# Reshaping a nanobody against an ABM domain-containing protein

Target, ABM domain-containing protein from *Exophiala*: MPIPVLVTVYPESDKVSRVEELVKWVTEEVRKNEPAVSDYRSYEGRGDEPEHTVFMIFFHIENEEELHKRKSLPHHQHIAKVTDEEQLMRRPLKYVVLNGLTQWSR

Starting binder, a nanobody (VHH): QVQLQESGGGLVQAGGSLRLSCAASAAISGFYIGGWYRQAPGKERAAAAAAFGSGKTWAADSVKGRFTISRDNAKNTVYLQMNSLKPEDTAVYYCAAAESIFGPMDYWGQGTQVTVSS

The predicted pose of the binder on its target:
């Protein structure tokens, strides 16, 4: 049973555009190369107290083991290298495995 | 398989200092992150400080300016210098590391108790 995952990405304030580029790039790589992932969406967040921009990425994945295994994939290795070398993040990413509660759509 | 071993916890008075160490049994390949999490009584475990492969560091707002993380790559060791300790810093402190910043932590220590008396 696929599990929902929420990832929060915390770019440095002067690196937001660069991180946006990478989020768009990795979205396509996940679509092409990660069949274990489904229902993939990403968002740029802002709010009433917009001290720092975040990106939020929501997806389903087949199981928790796949969260660990995907780290070895070339696109994950690439984005890990780039984010570290260019010092793009103000803090480590946050991963939350979710439990379904409610949903509906029109 | 990498094993993490914490040391340096204990009892200290408020305003005091402690230095935690986390030794890895082997070098961790990839663009790894090493860090410290803590779990206070009745609270969920939360990230306190982290060091990136590049040497960049981060500390949670609640400890920024008081806690400093550093790495000694030759010894496969990450340190947490904890200054100006407060009773609310009382927690079990866990060392953690990942082979990549993208995903959950891969390795965890068993935890070391830090108790800050008022």
């Amino acid at each position: 049973m696929p599990i929902p995952v929420l990832v929060t990405v915390y770019p440095e304030s002067d690196k937001v555009s660069r991180v946006e580029e990478l989020v768009k790039w990795v979205t396509e790589e996940v679509r092409k190369n990660e069949p274990a992932v489904s229902d993939y969406r990403s968002y740029e967040g802002r709010g009433d107290e917009p001290e720092h921009t975040v990106f939020m990425i929501f997806f389903h994945i087949e199981n928790e083991e796949e969260l660990h295994k995907r780290k070895s994939l070339p696109h994950h290795q690439h984005i890990a290298k780039v984010t570290d070398e260019e010092q793009l993040m103000r803090r480590p990413l946050k991963y939350v495995v979710l439990n379904g509660l409610t949903q509906w759509s029109r | 398989q990498v094993q993490l071993q914490e040391s340096g916890g204990g009892l200290v008075q408020a305003g005091g200092s402690l230095r935690l160490s986390c030794a890895a049994s082997a070098a961790i390949s990839g663009f790894y992150i090493g860090g410290w999490y803590r779990q206070a009584p009745g609270k969920e475990r939360a990230a306190a400080a982290a060091a990136f492969g590049s040497g960049k560091t981060w500390a949670a707002d609640s400890v920024k300016g008081r806690f400093t993380i550093s790495r000694d790559n030759a010894k496969n060791t990450v340190y947490l210098q904890m200054n100006s300790l407060k009773p609310e810093d009382t927690a079990v402190y866990y060392c953690a590391a990942a082979e990549s910043i993208f995903g959950p932590m891969d390795y965890w220590g068993q935890g070391t108790q830090v108790t800050v008396s008022s």

Residues are numbered sequentially along each chain shown. The target site combines helix residues from Leu67 to Asp84, strand residue Tyr95, and loop residues including Glu12 and Met89 to Leu93. In the starting model, the binder's CDR1 meets target Ala80 and Lys81, CDR2 covers the loops and Asp84, and CDR3 lies along the helices and reaches Tyr95. Both the structures and the verdicts on binding are computed; no experiment stands behind them.

Each round alters the best design so far.

## 1. Binder position 52, CDR2

Phe52 rests against target Arg91 and Pro92. What happens with p.Phe52Leu, which swaps the aromatic ring for a smaller aliphatic chain?

The result is a poorer predicted binder, so Phe52 stays. Leu52 still touches Pro92 but no longer Arg91, and binder Ser54 loses packing against Asp84. The smaller side chain probably covers less of the loop.

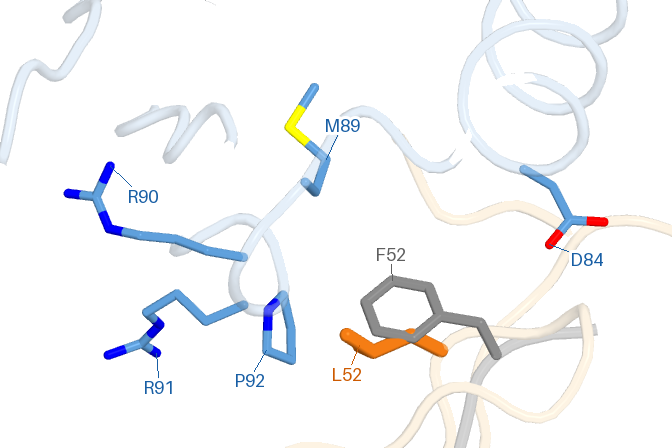
Close-up of p.Phe52Leu with target Asp84, Met89, Arg90, Arg91 and Pro92; old side chain gray, new orange, target blue. Dashes in these pictures mark polar contacts in a single prediction; the description keeps to bonds found in a majority of the models.

## 2. Binder position 102, CDR3

Phe102 packs against target Ile79, Ala80 and Leu93. Can a flexible, nonaromatic side chain do the same job in p.Phe102Met?

The predicted effect is neutral, and Phe102 is kept. Met102 touches His76 and Ile79, while its backbone hydrogen-bonds to Tyr95. Both side chains are large and nonpolar, which may be why they score alike.

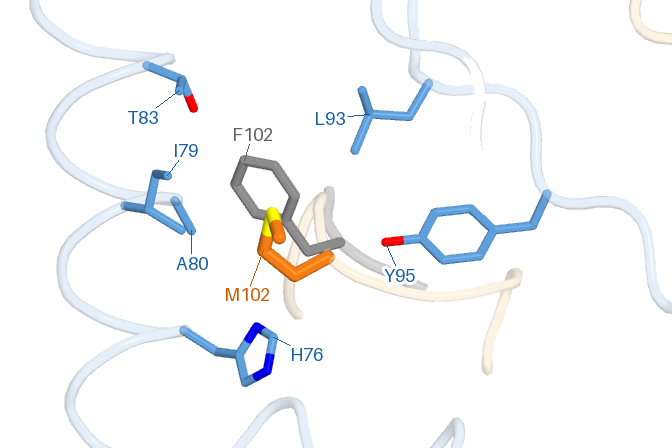
Close-up of p.Phe102Met with target His76, Ile79, Ala80, Thr83, Leu93 and Tyr95.

## 3. Binder position 32, CDR1

Tyr32 has no steady contact with the target, though acidic Asp84 is nearby. What does p.Tyr32Arg do?

It outperforms its parent in silico and becomes the best design so far. Arg32 packs on target Ala80 and Lys81 and forms a salt bridge with Asp84. Binder Gly53 also gains a backbone hydrogen bond to Asp84. The new pairing of opposite charges likely helps.

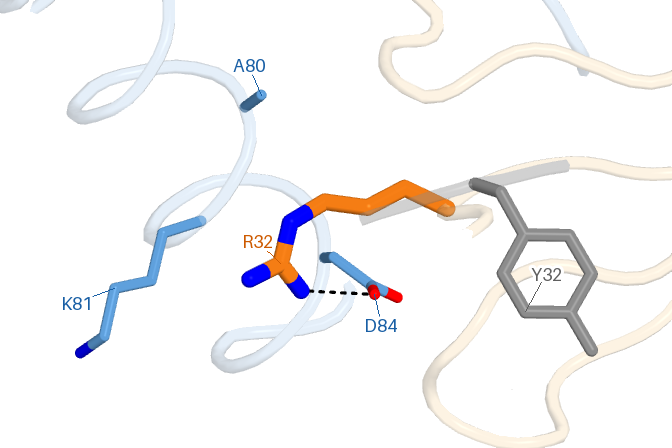
Close-up of p.Tyr32Arg with target Ala80, Lys81 and Asp84.

## 4. Binder position 58, CDR2

Trp58 lies on target Arg91 and Pro92. How does the interface respond to p.Trp58Asp, a small acidic replacement beside an arginine?

Predicted binding is much weaker, and Trp58 remains. The model does not place Asp58 reliably, so no new contact can be claimed, not even with Arg91. Loss of the broad aromatic surface is a reasonable explanation.

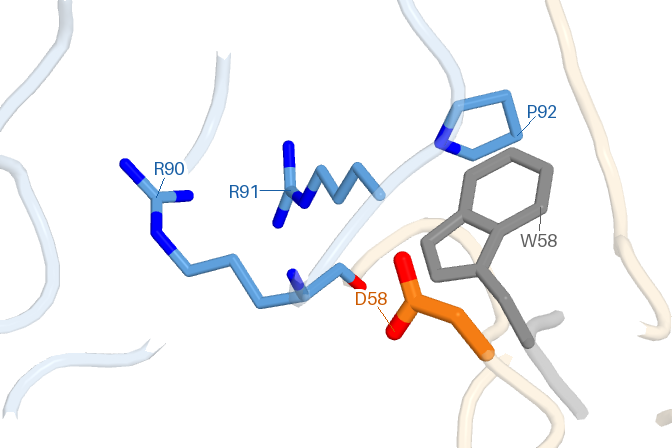
Close-up of p.Trp58Asp with target Arg90, Arg91 and Pro92.

## 5. Binder position 106, CDR3

Asp106 hydrogen-bonds to target His68 and forms a salt bridge with Lys71. What becomes of this corner with p.Asp106Pro?

The substitution is predicted to bind far worse and is dropped. Pro106 still packs on Lys71, but the salt bridge and the His68 hydrogen bond vanish, as does the backbone hydrogen bond from binder Gly103 to Tyr95. Proline has no charge to offer Lys71, which probably accounts for part of the loss.

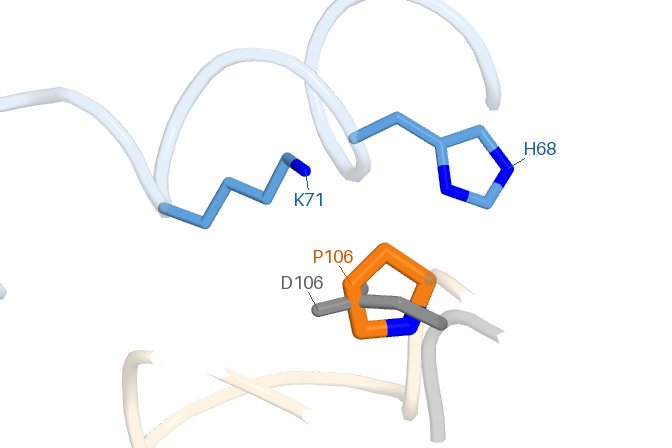
Close-up of p.Asp106Pro with target His68 and Lys71.

## 6. Binder positions 58, 101 and 102

Trp58 touches target Arg91 and Pro92, and Ile101 touches Leu93. Phe102 packs on Ile79, Ala80, Thr83 and Leu93, with a backbone hydrogen bond to Tyr95. What is the joint effect of p.Trp58Tyr/p.Ile101Pro/p.Phe102Trp?

The trio is a better predicted binder, and all three substitutions are carried forward. Tyr58 keeps both of the old contacts, and Pro101 moves onto Ala80. Trp102 reaches Val9, Ile79 and Leu93 and hydrogen-bonds to Thr83. Tryptophan's larger aromatic surface may contribute, but this round cannot divide the credit.

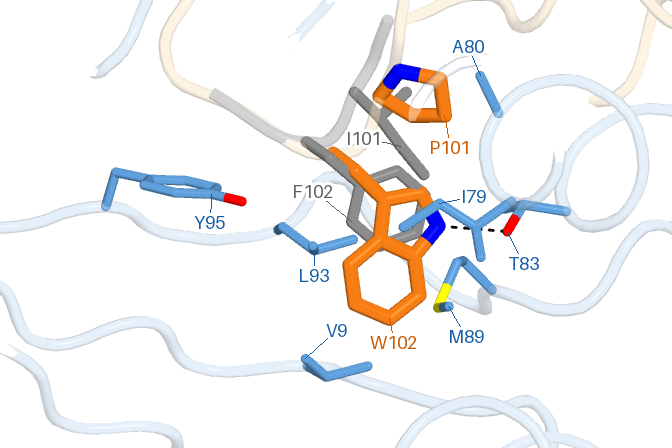
Close-up of p.Phe102Trp and p.Ile101Pro with target Val9, Ile79, Ala80, Thr83, Met89, Leu93 and Tyr95.

## 7. Binder position 102 on its own

Trp102 now packs on target Val9, Ile79 and Leu93 and hydrogen-bonds to Thr83. If the other two newcomers stay, what does p.Trp102Phe change?

It underperforms in silico, so Trp102 is retained. Phe102 regains Ala80 and packs on Thr83, but loses Val9 and the hydrogen bond. Binder Asp106 also loses its hydrogen bond to His68. Phenylalanine is smaller and cannot form a side-chain hydrogen bond, a likely handicap here.

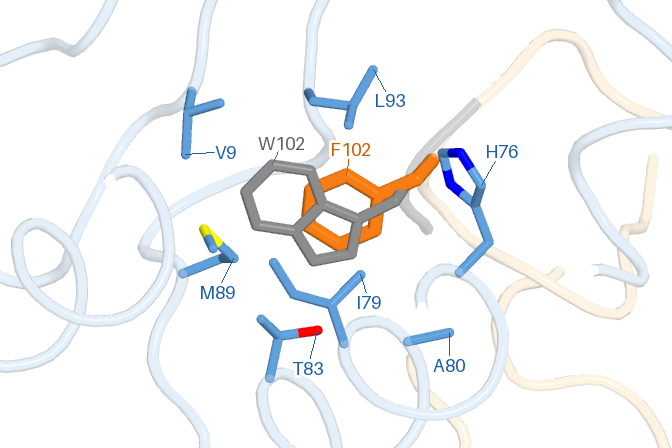
Close-up of p.Trp102Phe with target Val9, His76, Ile79, Ala80, Thr83, Met89 and Leu93.

## 8. Binder position 33, CDR1

Ile33 packs on target Pro92. Does the shape of the aliphatic chain matter in p.Ile33Leu?

Hardly: the predicted effect is about nil, and Ile33 stays. Leu33 touches the same proline, and binder Phe52 gains contact with it too. The two side chains are equally greasy and similar in size, which fits the result.

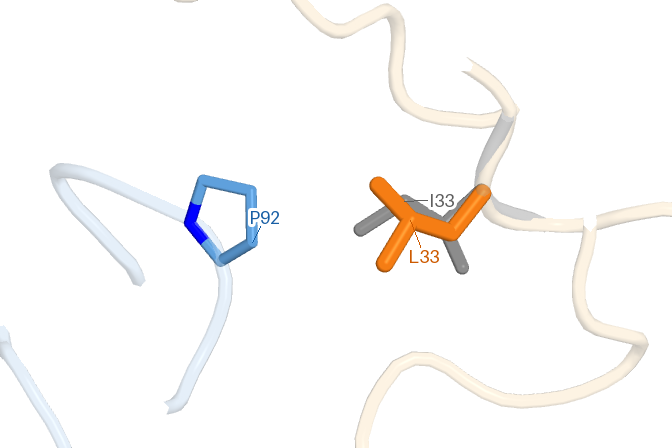
Close-up of p.Ile33Leu with target Pro92.

## 9. Binder position 34, CDR1

Gly34 makes no steady contact with the target. Could p.Gly34Leu matter from there?

The predicted effect is positive, and Leu34 joins the best design so far. Yet Leu34 has no steady target contact either, and no other contact shifts. The interface therefore doesn't explain the gain; an effect within the binder is possible but not shown.

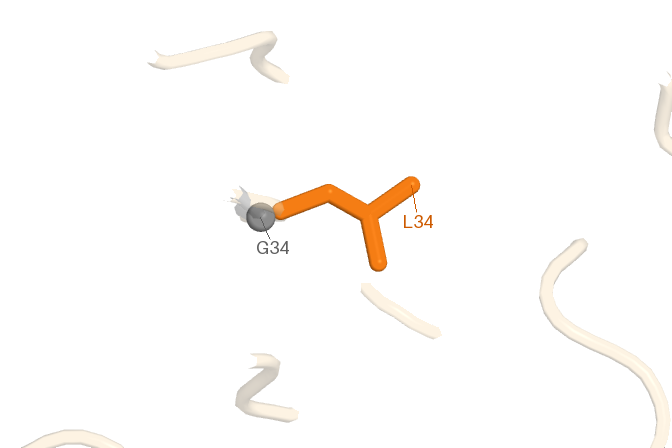
Close-up of p.Gly34Leu, with no target residue close enough to be drawn.

## 10. Binder positions 100, 103 and 104

Ser100 packs on target Lys71. Gly103 makes a backbone hydrogen bond to Tyr95. Pro104 packs on Leu67, His68 and Tyr95, with a backbone hydrogen bond to Lys71. What follows from p.Ser100Ala/p.Gly103Phe/p.Pro104Gly?

Predicted binding is far weaker, and none of the three is kept. Phe103 packs on Arg70, Lys71, His76 and Tyr95, but Ala100 and Gly104 make only marginal contact. Glycine has no side chain to replace proline's packing, a plausible part of the loss, though the three effects remain tangled.

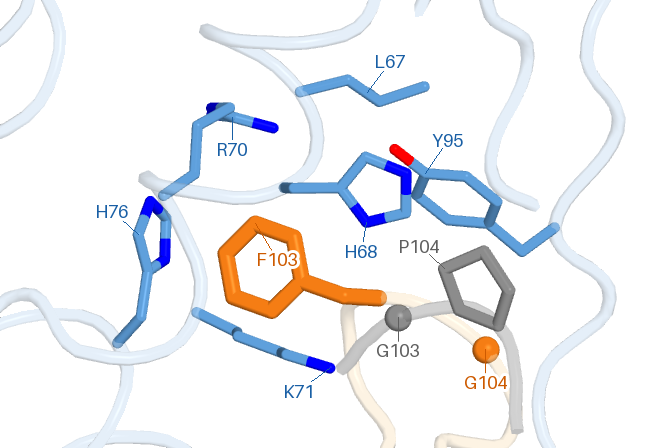
Close-up of p.Gly103Phe and p.Pro104Gly with target Leu67, His68, Arg70, Lys71, His76 and Tyr95.

## 11. Binder positions 33, 103 and 106

Ile33 touches target Pro92, Gly103 holds Tyr95 through its backbone, and Asp106 pairs with Lys71 and hydrogen-bonds to His68. How does p.Ile33Val/p.Gly103Arg/p.Asp106Ala fare?

It is a poorer predicted binder, and the parent stands. Arg103 packs on Lys71 and hydrogen-bonds to the backbone of Leu67, while Val33 and Ala106 have no steady contacts. Binder Glu99 picks up a salt bridge with Lys71. Placing Arg103 against another positive charge may be unfavorable, but the shares cannot be separated.

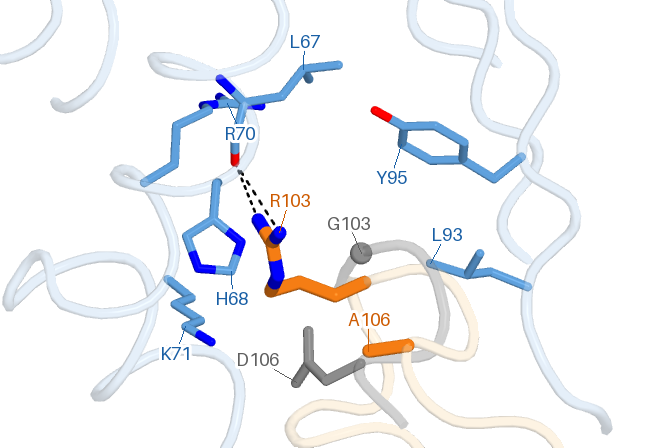
Close-up of p.Gly103Arg and p.Asp106Ala with target Leu67, His68, Arg70, Lys71, Leu93 and Tyr95.

## 12. Binder positions 102, 103 and 104

Trp102 packs on target Val9, Ile79, Met89 and Leu93 and hydrogen-bonds to Thr83. Gly103 and Pro104 make backbone hydrogen bonds to Tyr95 and Lys71, and Pro104 also packs on Leu67, His68 and Tyr95. What does p.Trp102Tyr/p.Gly103Trp/p.Pro104Met do?

The predicted effect is strongly negative, so the parent is kept. Tyr102 shifts to His76, Ile79 and Ala80; Trp103 covers Arg70, Lys71 and His76. Met104 keeps its predecessor's packing, but both backbone hydrogen bonds disappear. Their loss may matter, though no single substitution can be blamed.

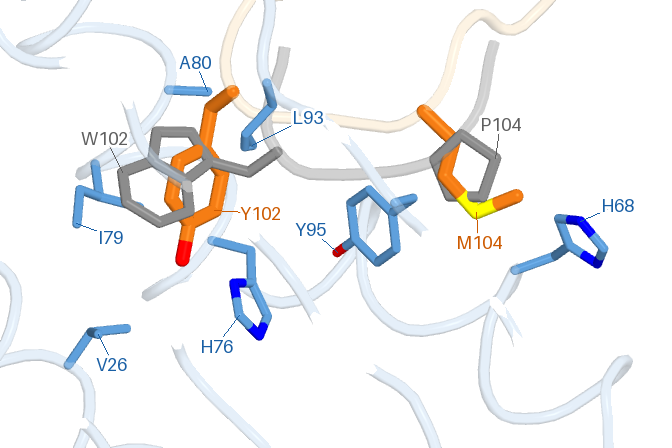
Close-up of p.Trp102Tyr and p.Pro104Met with target Val26, His68, His76, Ile79, Ala80, Leu93 and Tyr95.

## 13. Binder position 103 on its own

Gly103 offers target Tyr95 a backbone hydrogen bond and no side chain. What does p.Gly103Phe do by itself?

It is predicted to bind worse, and Gly103 remains. Phe103 packs on Arg70, Lys71 and His76, but the Tyr95 hydrogen bond is gone, and binder Trp102 loses Leu93. The bulky ring probably disturbs neighboring contacts more than its own repay.

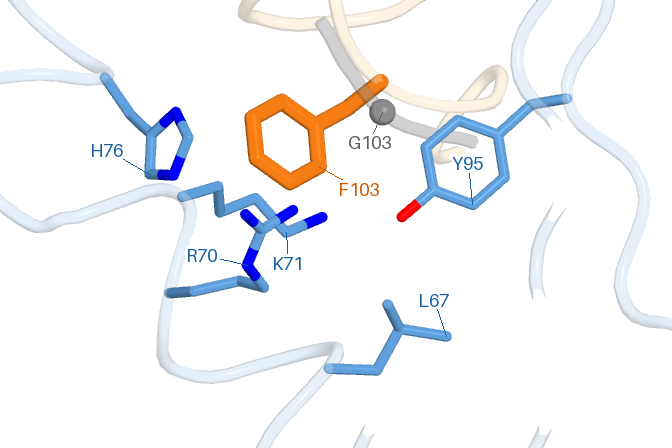
Close-up of p.Gly103Phe with target Leu67, Arg70, Lys71, His76 and Tyr95.

## 14. Binder position 32, charge retained

Arg32 packs on target Ala80, Lys81 and Asp84, with a salt bridge to Asp84. Will another positive side chain serve in p.Arg32Lys?

In silico the two are about level, and Arg32 is kept. Lys32 packs only on Ala80, with no salt bridge in the model. Its positive charge near Asp84 may still help, which would fit the unchanged prediction.

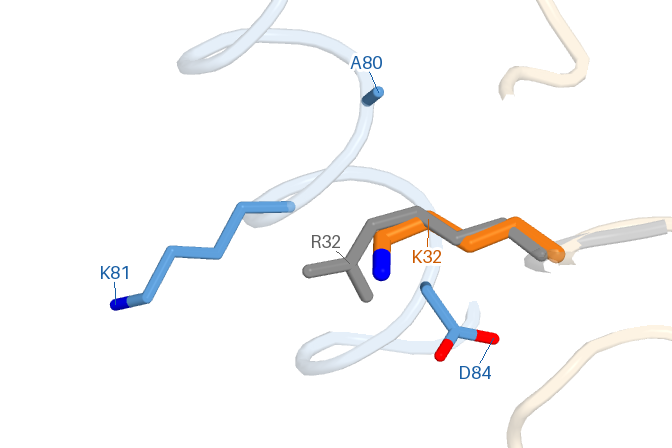
Close-up of p.Arg32Lys with target Ala80, Lys81 and Asp84.

## 15. Binder position 101, CDR3

Pro101 packs on target Ala80, not far from Asp84. What does a long, charged side chain do there in p.Pro101Lys?

This substitution is predicted to bind far worse, and Pro101 stays. Lys101 does form a salt bridge with Asp84 and packs on Thr83, but binder Ser54 loses its side-chain hydrogen bond and packing at Asp84. The new charge pair perhaps competes with contacts already there.

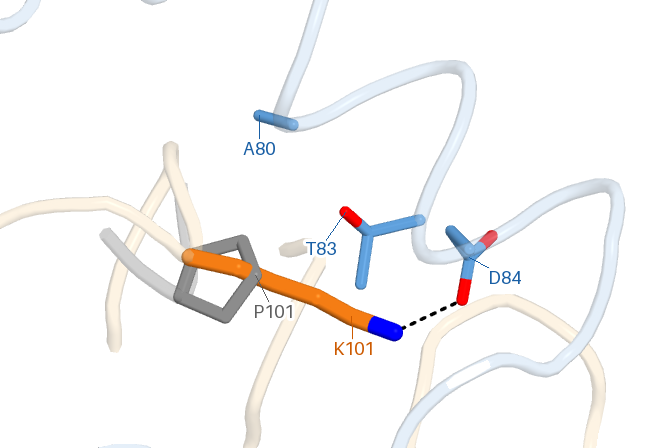
Close-up of p.Pro101Lys with target Ala80, Thr83 and Asp84.

## 16. Binder positions 32, 100 and 103

Arg32 pairs with target Asp84, Ser100 packs on Lys71, and Gly103 hydrogen-bonds to Tyr95 through its backbone. What if p.Arg32Phe/p.Ser100Tyr/p.Gly103Ser makes two of them aromatic and the third small and polar?

Predicted binding is much weaker; the trio is set aside. Phe32 packs on Ala80, Tyr100 on Lys71 and Ala80, and Ser103 has only slight contact. New salt bridges from binder Glu44 to Lys94 and Glu99 to Lys71 don't rescue the score. Phe32 cannot pair with Asp84, a likely but unisolated cost.

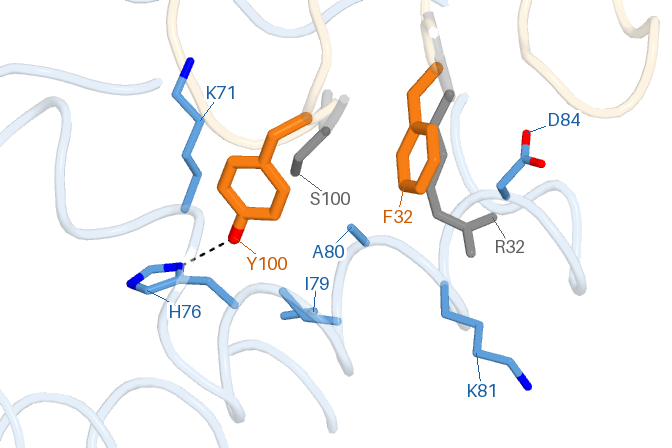
Close-up of p.Arg32Phe and p.Ser100Tyr with target Lys71, His76, Ile79, Ala80, Lys81 and Asp84.

## 17. Binder position 33, side chain removed

Ile33 touches target Pro92. How much does that contact count when p.Ile33Gly takes it away?

The prediction barely moves, and Ile33 stays. Gly33 has no steady contact, and a Ser54 hydrogen bond to Asp84 is lost, while Phe52 gains packing on Arg91. That gain may offset the losses.

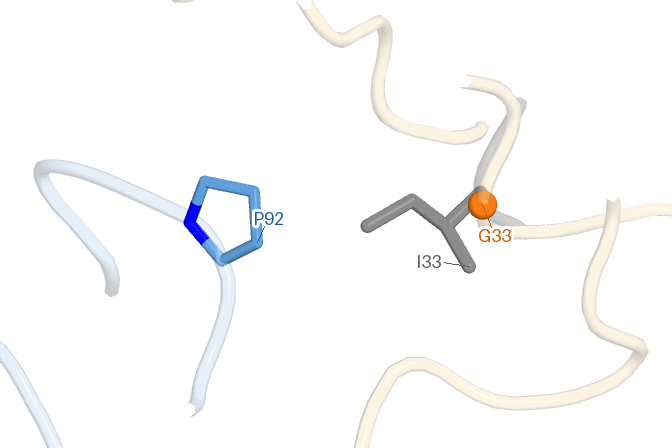
Close-up of p.Ile33Gly with target Pro92.

## 18. Binder position 102, with Leu34 present

Trp102 packs on target Val9, Ile79, Met89 and Leu93 and hydrogen-bonds to Thr83. Does p.Trp102Phe behave differently now that the binder carries Leu34?

It is again a poorer predicted binder, this time by a large margin, and Trp102 stays. Phe102 packs on Ile79, Ala80, Thr83 and Leu93, without Val9, Met89 or the hydrogen bond. Asp106 loses its His68 hydrogen bond once more. The smaller, nonpolar ring is again the likely reason; the contacts don't explain why the drop is larger.

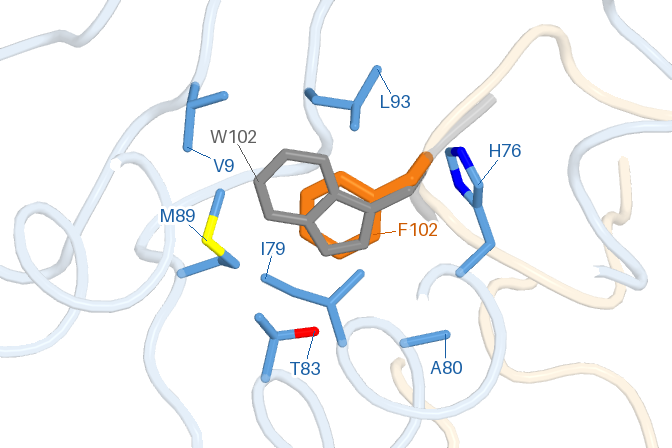
Close-up of p.Trp102Phe with target Val9, His76, Ile79, Ala80, Thr83, Met89 and Leu93.

## 19. Binder position 32, charge removed

Arg32 packs on target Ala80, Lys81 and Asp84 and forms the Asp84 salt bridge. Can a short, neutral, polar side chain stand in through p.Arg32Asn?

The predicted effect is strongly negative, and Arg32 is retained. Asn32 makes only faint contact with Asp84, and the Gly103 backbone hydrogen bond to Tyr95 also disappears. Asparagine lacks both the length and the charge of arginine, which probably explains much of the drop.

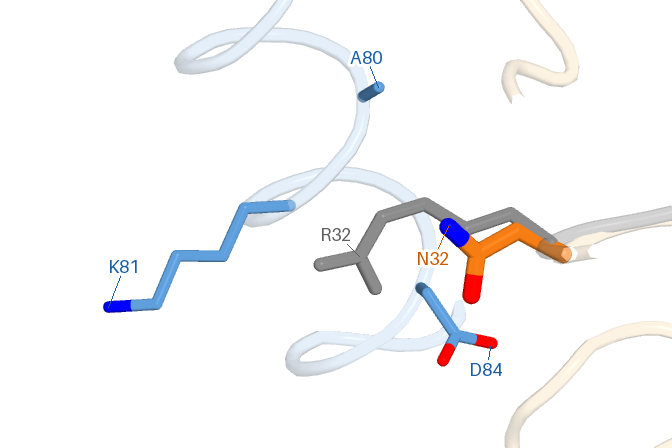
Close-up of p.Arg32Asn with target Ala80, Lys81 and Asp84.

## The design that emerges

The overall best is the design from round 9, carrying p.Tyr32Arg/p.Gly34Leu/p.Trp58Tyr/p.Ile101Pro/p.Phe102Trp. It is a far better predicted binder than the start.

Final binder: QVQLQESGGGLVQAGGSLRLSCAASAAISGFRILGWYRQAPGKERAAAAAAFGSGKTYAADSVKGRFTISRDNAKNTVYLQMNSLKPEDTAVYYCAAAESPWGPMDYWGQGTQVTVSS

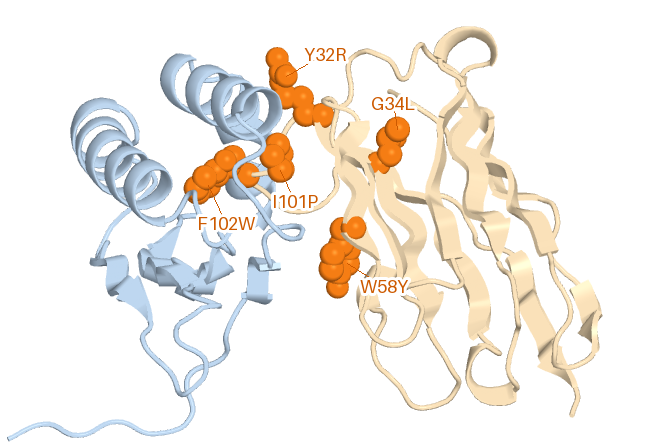
The whole final complex, target pale blue and binder pale orange, with side chains that differ from the start as orange spheres.

## What this target wants from a binder

The predictions favor a large aromatic residue at binder position 102, with tryptophan ahead of phenylalanine in two separate tests. It packs among target Val9, Ile79, Met89 and Leu93 and hydrogen-bonds to Thr83. Position 32 favors a long, positive side chain near Asp84: arginine and lysine score alike, while asparagine falls far behind.

Position 103 favors glycine, whose backbone reaches Tyr95. Phenylalanine is worse there on its own, and every other replacement came in a losing group. Asp106 suits Lys71 and His68; proline is a poor substitute, and alanine was tried only in company. At position 101, compact, nonpolar proline is favored over lysine, even though lysine gains a salt bridge.

Along the target's loops, aromatic residues look best: phenylalanine over leucine at 52, and tryptophan or tyrosine rather than aspartate at 58, though tyrosine arrived with other changes. Position 33 is tolerant, and leucine at 34 helps for reasons the contacts don't reveal. Pro104 and Ser100 make useful-looking contacts, but their replacements were never tested alone.

What to avoid, then, is bulk at 103, lost charge at 32 or 106, and a new charge at 58 or 101. A new salt bridge is not enough if it comes at the expense of contacts already in place.